Engineer: The target is quinol monooxygenase YgiN from Pedobacter cryoconitis: MITYITKFQSDGAESSAALKSIFAELQKNTPLEPGCISYQVYTTENHPDLFYILEKWQSQQDFEGHLEVIRAGSYIEKASEYITEAIESIKLLEFN

The starting binder is a nanobody: QVQLVETGGGLVQPGGSLRLSCAASGFKFRMVDMGWARQVPGKGLEWVSYIDTDGDTYYQDSVKGRFTISRDNAKSTVYLQMNSLKPEDTAVYYCATLLRLSEDDVFRFSWGQGTQVTVSS

Predicted structure:
Amino acid sequence: MITYITKFQSDGAESSAALKSIFAELQKNTPLEPGCISYQVYTTENHPDLFYILEKWQSQQDFEGHLEVIRAGSYIEKASEYITEAIESIKLLEFN
Amino acid sequence: QVQLVETGGGLVQPGGSLRLSCAASGFKFRMVDMGWARQVPGKGLEWVSYIDTDGDTYYQDSVKGRFTISRDNAKSTVYLQMNSLKPEDTAVYYCATLLRLSEDDVFRFSWGQGTQVTVSS
């Protein structure tokens, strides 16, 4: 099982609304992709322009298949118009 | 839409130098990690160098000390300065938007048409 968390930082209601539109499409469609265990966008209570995506995949290969979908849809480039910090993506390991 | 255009390739003798340029458009360049990959004859694509949005640079072992990646966010351009070129550096060089998957592997989101670099006597 492969877990990634990705951070998106925006700076205003219009940019955040545009990101939410992108995220709504991804949250709807990504669970239908091969090997997707879960895909969820989070907002935060005190930071309205800060978003996280937590995603789990059966294998690294399945995650890389998802990256091909991201590439084909130009989602990184689209999101780049609405962020104020570089997209930060981190592979998470379970704490035991 | 998204466009990446590589220039600066050519024929050069061993030990020579070339500087590659990649003009980017259609996205907010300063917010995207960038890099160079190459298609070596008889081999698949391999990553060469990567520069993140903070300006930190990464290199494949075979080019460390010889190649320098840089970016100019005002011009939406990434560069690769290639010094001490060897025949094994002969390849088509592609500029790309990237995610680094491992020390020696990158995932390319978008890339250009490439520019040929030929190192030969």

Where does it sit?

Analyst: Every structure and outcome here is computed, not measured. Numbering runs sequentially along each chain, with no antibody scheme. The binder's CDR3 loop lies against a helical surface that includes target Leu67, Ile70, Arg71 and Ile76, while CDR1 follows the target's stretch from Ser80 to Glu85. Between them, target Glu77 meets binder Val2, Phe27, Thr97 and Ser110.

Engineer: What does arginine in place of Phe109 do in CDR3?

Analyst: The ring rests on target Leu67, Ile70, Arg71 and Ile76. The mutant ranks lower than the start and has no reliable pose. A positive charge probably suits neither those hydrophobic residues nor Arg71.

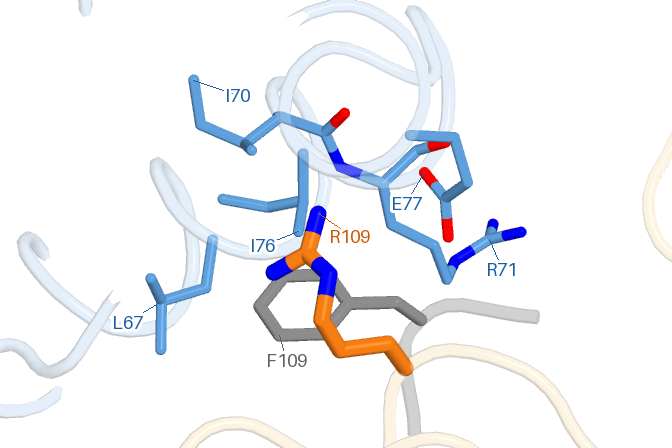
Arginine (orange) in place of binder Phe109 (gray), with target Leu67, Ile70, Arg71, Ile76 and Glu77 in blue. Each close-up shows one of several predicted models, with close polar atoms joined by dashes; some don't hold up in repeat predictions, and the text doesn't count them.

Engineer: And glutamate in place of that same Phe109?

Analyst: It comes out far ahead in the prediction and becomes the incumbent, the design that subsequent swaps build on. Glu109 hydrogen-bonds to the backbone of target Tyr75, Ile76 and Glu77, which may outweigh its closeness to Glu77's negative charge. Other contacts shift too, with binder Leu99 leaving target Leu67 for Ile76 and Ile87.

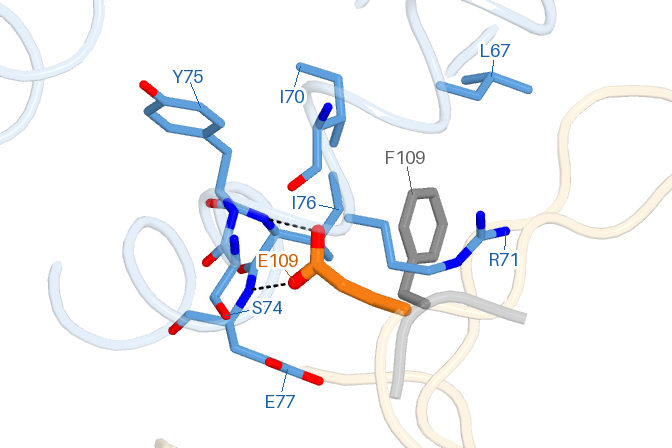
Glutamate in place of binder Phe109, with target Arg71, Ser74, Tyr75, Ile76 and Glu77.

Engineer: In CDR1, what about histidine in place of Met31?

Analyst: Methionine lies along target Ser80, Ile83, Thr84 and Glu85. This mutant ranks far lower, with no dependable placement. A rigid, polar ring may fit that stretch poorly.

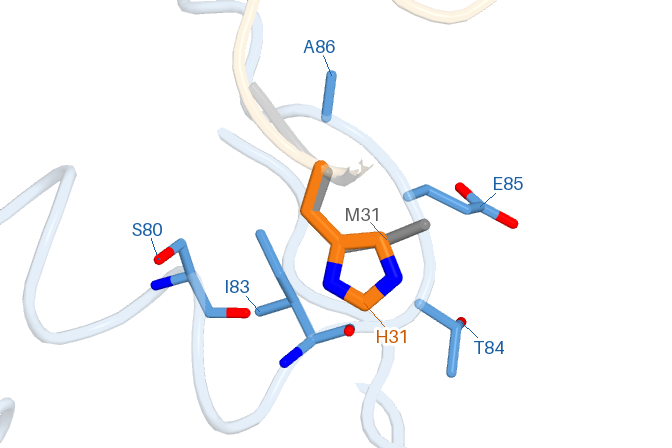
Histidine in place of binder Met31, with target Ser80 and Ile83 through Ala86.

Engineer: How does proline in place of Thr97 fare in CDR3?

Analyst: Threonine touches target Glu77 and hydrogen-bonds to it. The mutant falls far behind the incumbent, and its pose is uncertain. Proline lacks the hydroxyl and constrains the backbone, and either could be responsible.

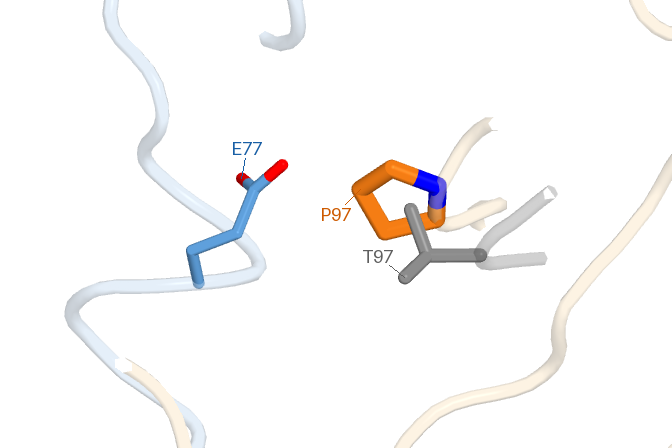
Proline in place of binder Thr97, with target Glu77.

Engineer: What about lysine in place of Leu101, further along that loop?

Analyst: In the incumbent, leucine nestles against target Tyr4 and Phe63. Lysine ranks far lower and yields no trustworthy pose. Burying a charge beside those rings is probably costly.

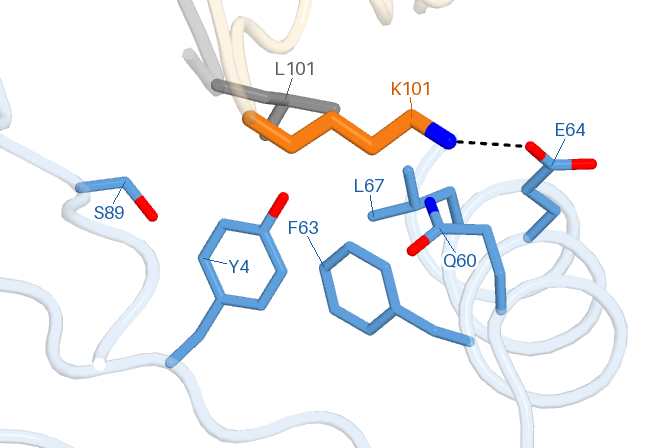
Lysine in place of binder Leu101, with target Tyr4, Phe63, Glu64 and Leu67.

Engineer: Back in CDR1, what does tyrosine in place of Phe27 do?

Analyst: Phenylalanine leans on target Glu77. The mutant comes out far behind. Tyrosine keeps that contact, and binder Glu109 adds one with target Arg71, so the contacts don't explain the drop.

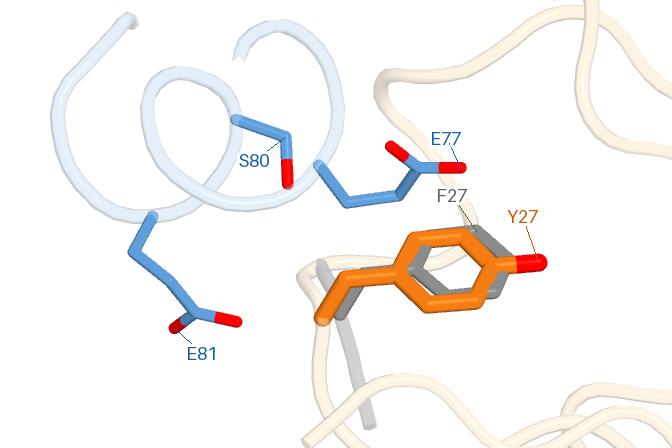
Tyrosine in place of binder Phe27, with target Glu77, Ser80 and Glu81.

Engineer: And aspartate in place of Phe27, beside the same target glutamate?

Analyst: That also ranks far lower, and the prediction can't place it with confidence. Losing the ring and bringing a negative charge near target Glu77 are both plausible causes.

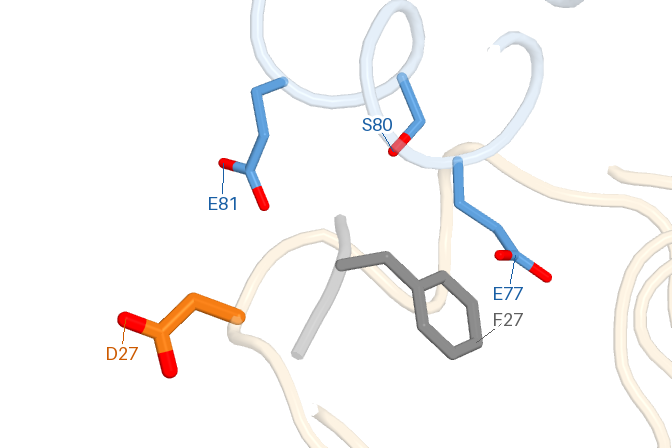
Aspartate in place of binder Phe27, overlaid on the earlier design's pose, with target Glu77, Ser80 and Glu81.

Engineer: What happens with leucine in place of binder Met31, which spans target Ser80 and Ile83 through Glu85?

Analyst: It ranks lower. Leucine keeps the other contacts but misses Ser80, and binder Leu101 loses target Phe63. Shape seems to matter here as well as hydrophobicity.

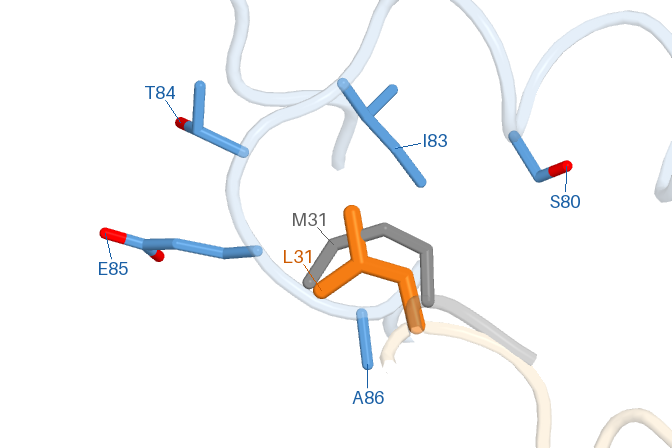
Leucine in place of binder Met31, with target Ser80 and Ile83 through Ala86.

Engineer: How about glutamine in place of Arg108 in CDR3?

Analyst: Arginine hydrogen-bonds to target Arg71 through its own backbone. The mutant ranks about level, so the incumbent stays. Glutamine makes the same bond, suggesting that the side chain matters little.

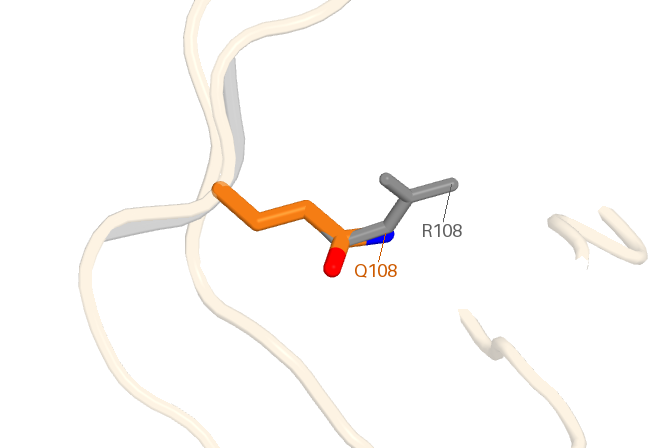
Glutamine in place of binder Arg108, with no target residue near enough to draw.

Engineer: Next door, what about tyrosine in place of Phe107?

Analyst: That ring covers target Leu67, Ile70, Arg71 and Ile76. The swap lands far behind. Tyrosine keeps Leu67 and hydrogen-bonds to target Glu68 but leaves the rest, while binder Arg108 loses its backbone bond. The hydroxyl may draw the ring off the hydrophobic patch.

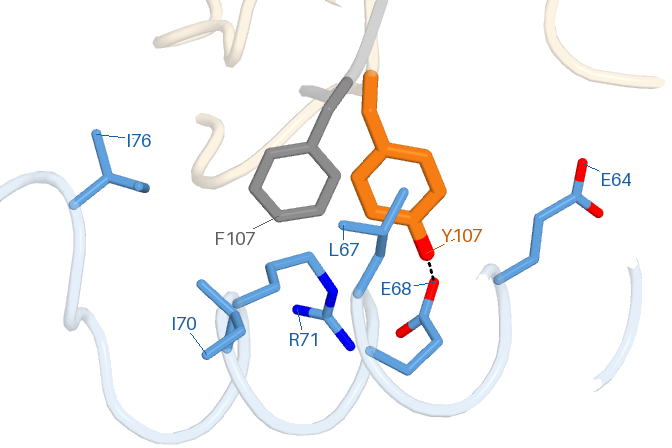
Tyrosine in place of binder Phe107, with target Leu67, Glu68, Ile70, Arg71 and Ile76.

Engineer: What comes of asparagine in place of Ser110 in CDR3?

Analyst: Serine hydrogen-bonds to target Glu77 through both backbone and side chain. Asparagine ranks far lower. The backbone bond disappears, and binder Phe107 loses target Ile70 and Ile76. The larger side chain may displace the loop, and a new backbone bond between binder Arg100 and target Ser89 apparently doesn't compensate.

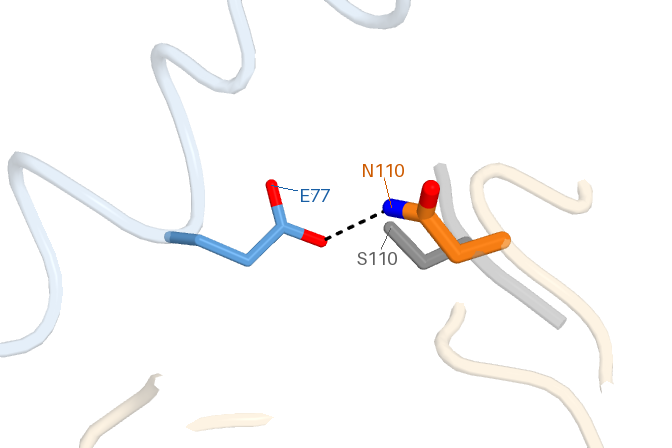
Asparagine in place of binder Ser110, with target Glu77.

Engineer: Suppose the binder takes asparagine in place of Lys28, lysine in place of Arg100 and aspartate in place of Glu109 together?

Analyst: Lys28, in CDR1, bonds to target Ser80, Glu81 and Ile83. Arg100 only grazes target Ser89, and Glu109 holds the target backbone from Tyr75 to Glu77. The combination comes out far behind. Asn28 trades the Ile83 bond for one to Ser80's backbone, Lys100 stays marginal, and Asp109 loses glutamate's bonds while remaining near Glu77's charge. Aspartate's shorter reach is a plausible cause, but no swap is isolated.

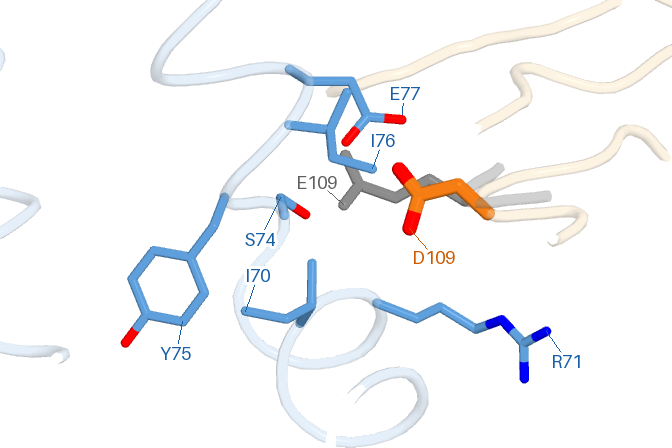
Aspartate in place of binder Glu109, with target Arg71 and Ser74 through Glu77.

Engineer: And asparagine in place of Lys28, valine in place of Met31 and leucine in place of Arg108?

Analyst: The old CDR1 residues contact the target between Ser80 and Glu85, and Arg108 has its backbone bond to target Arg71. This mutant ranks higher, and all three swaps enter the incumbent. Asn28 again bonds to Ser80's backbone, Val31 keeps all of methionine's partners, and Leu108 retains the Arg71 bond. The shorter CDR1 side chains may fit more snugly, though the credit belongs to the set.

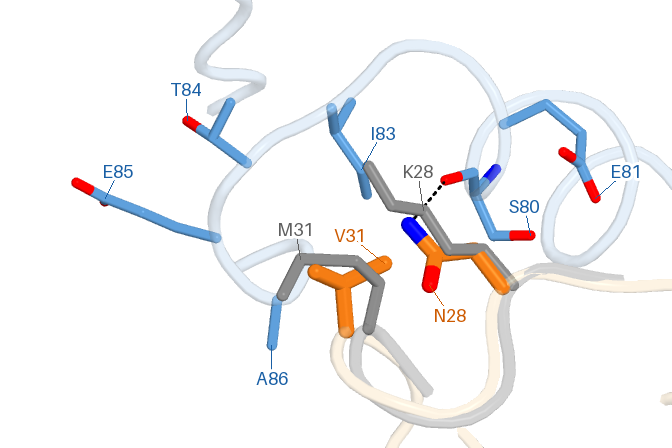
Valine in place of binder Met31 and asparagine in place of Lys28, with target Ser80, Glu81 and Ile83 through Ala86.

Engineer: From there, what about phenylalanine in place of binder Leu101, against target Tyr4 and Phe63?

Analyst: It ranks far lower. The ring adds target Leu67 and Ser89, but binder Thr97, Leu99 and Phe107 each lose some packing. Its bulk may unsettle the rest of CDR3.

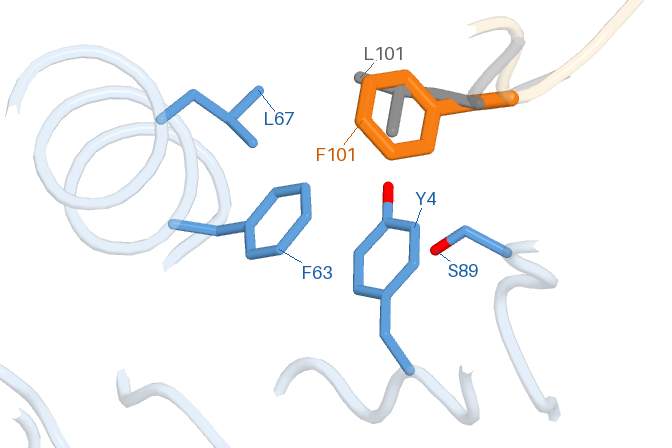
Phenylalanine in place of binder Leu101, with target Tyr4, Phe63, Leu67 and Ser89.

Engineer: What if CDR3 gets tyrosine in place of Leu101, tyrosine in place of Phe107 and methionine in place of Leu108?

Analyst: On the target, those touch Tyr4 and Phe63, the patch around Ile70, and Arg71, respectively. The mutant falls far behind. Tyr101 loses target Tyr4, Tyr107 again leaves the target's isoleucines and bonds to Glu68, and Met108 only brushes Arg71. This echoes the single aromatic swaps, although the effects can't be separated.

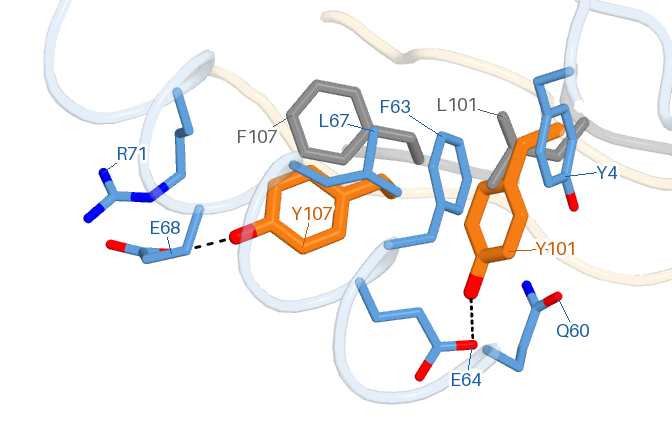
Tyrosines in place of binder Leu101 and Phe107, with target Tyr4, Phe63, Leu67, Glu68 and Arg71.

Engineer: How does serine in place of binder Glu109 do?

Analyst: Glutamate touches target Arg71 and Ser74 and bonds to the backbone from Tyr75 to Glu77. Serine comes out ahead and joins the incumbent. It gives up those bonds, rests on target Ile76 and hydrogen-bonds to Glu77. It probably benefits from providing a polar anchor without charge repulsion.

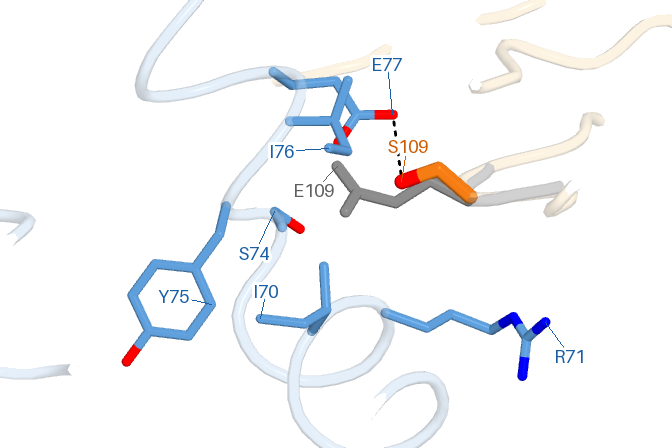
Serine in place of binder Glu109, with target Arg71 and Ser74 through Glu77.

Engineer: What about methionine in place of binder Phe107?

Analyst: The ring now touches target Leu67, Ile70 and Arg71. The result is roughly a tie, so phenylalanine stays. Methionine reaches Leu67, Ile70 and Ile76, suggesting that hydrophobic coverage matters more than aromaticity.

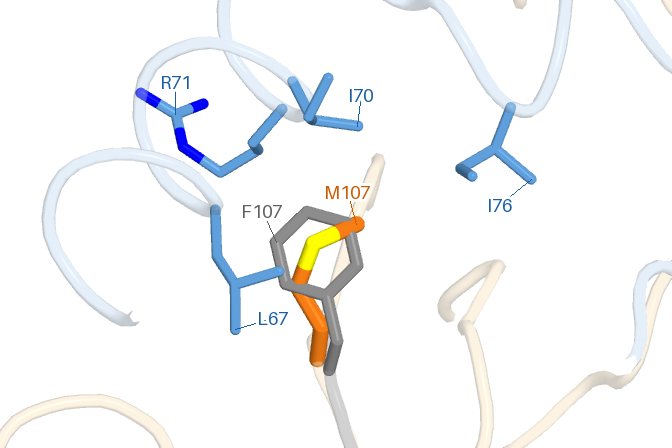
Methionine in place of binder Phe107, with target Leu67, Ile70, Arg71 and Ile76.

Engineer: And serine in place of binder Leu101, still against target Tyr4 and Phe63?

Analyst: That ranks far lower. Serine makes no consistent target contact, and binder Leu99 slips from target Ile87 and Ser89 to Leu67. Serine is probably too small and polar to fill leucine's space.

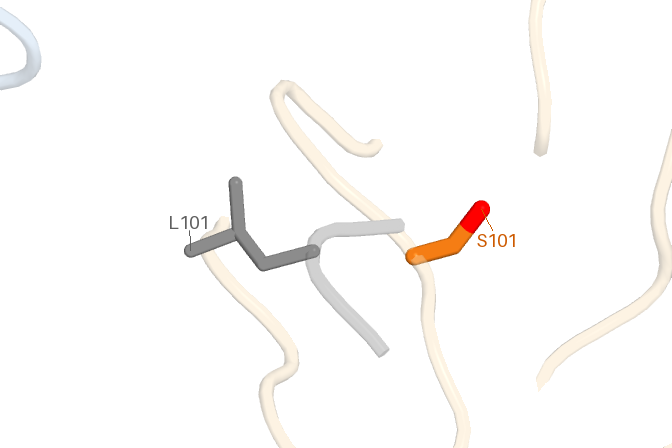
Serine in place of binder Leu101, with the old binder overlaid on the new pose and no target residue near enough to draw.

Engineer: Which design is best overall?

Analyst: The one carrying Asn28, Val31, Leu108 and Ser109, which ranks far higher than the start and has a confidently predicted interface: QVQLVETGGGLVQPGGSLRLSCAASGFNFRVVDMGWARQVPGKGLEWVSYIDTDGDTYYQDSVKGRFTISRDNAKSTVYLQMNSLKPEDTAVYYCATLLRLSEDDVFLSSWGQGTQVTVSS

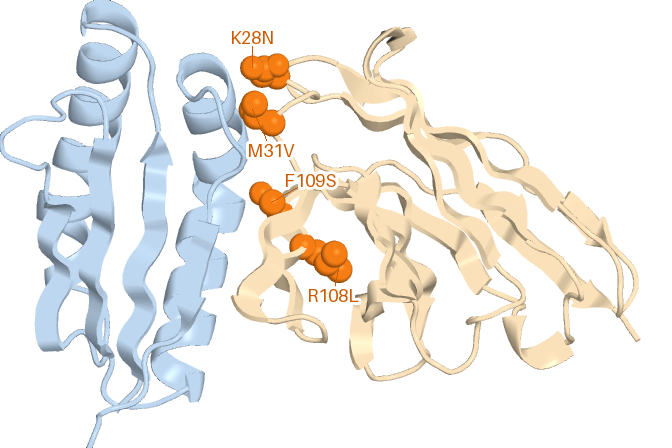
The whole final complex, with the target pale blue, the binder pale orange and side chains that differ from the start as orange spheres.

Engineer: So what does this target want from a binder?

Analyst: The predictions favor small hydroxyl side chains around target Glu77, supplied by binder Thr97, Ser109 and Ser110, with Phe27 alongside. On one flank, they favor leucine at binder position 101 against target Tyr4 and Phe63, and phenylalanine or methionine at 107 against target Leu67 and Ile70. On the other, binder Asn28 and Val31 follow the target from Ser80 to Glu85, though their advantage appears only together with Leu108, which bonds through its backbone.

In the binder, the predictions disfavor arginine at 109, proline at 97, asparagine at 110, histidine or leucine at 31, aspartate at 27, and tyrosine at 27 or 107. At 101, the charged, aromatic and small polar replacements all fall far behind. Extra contacts at one position are no promise of stronger predicted binding when neighboring residues lose theirs.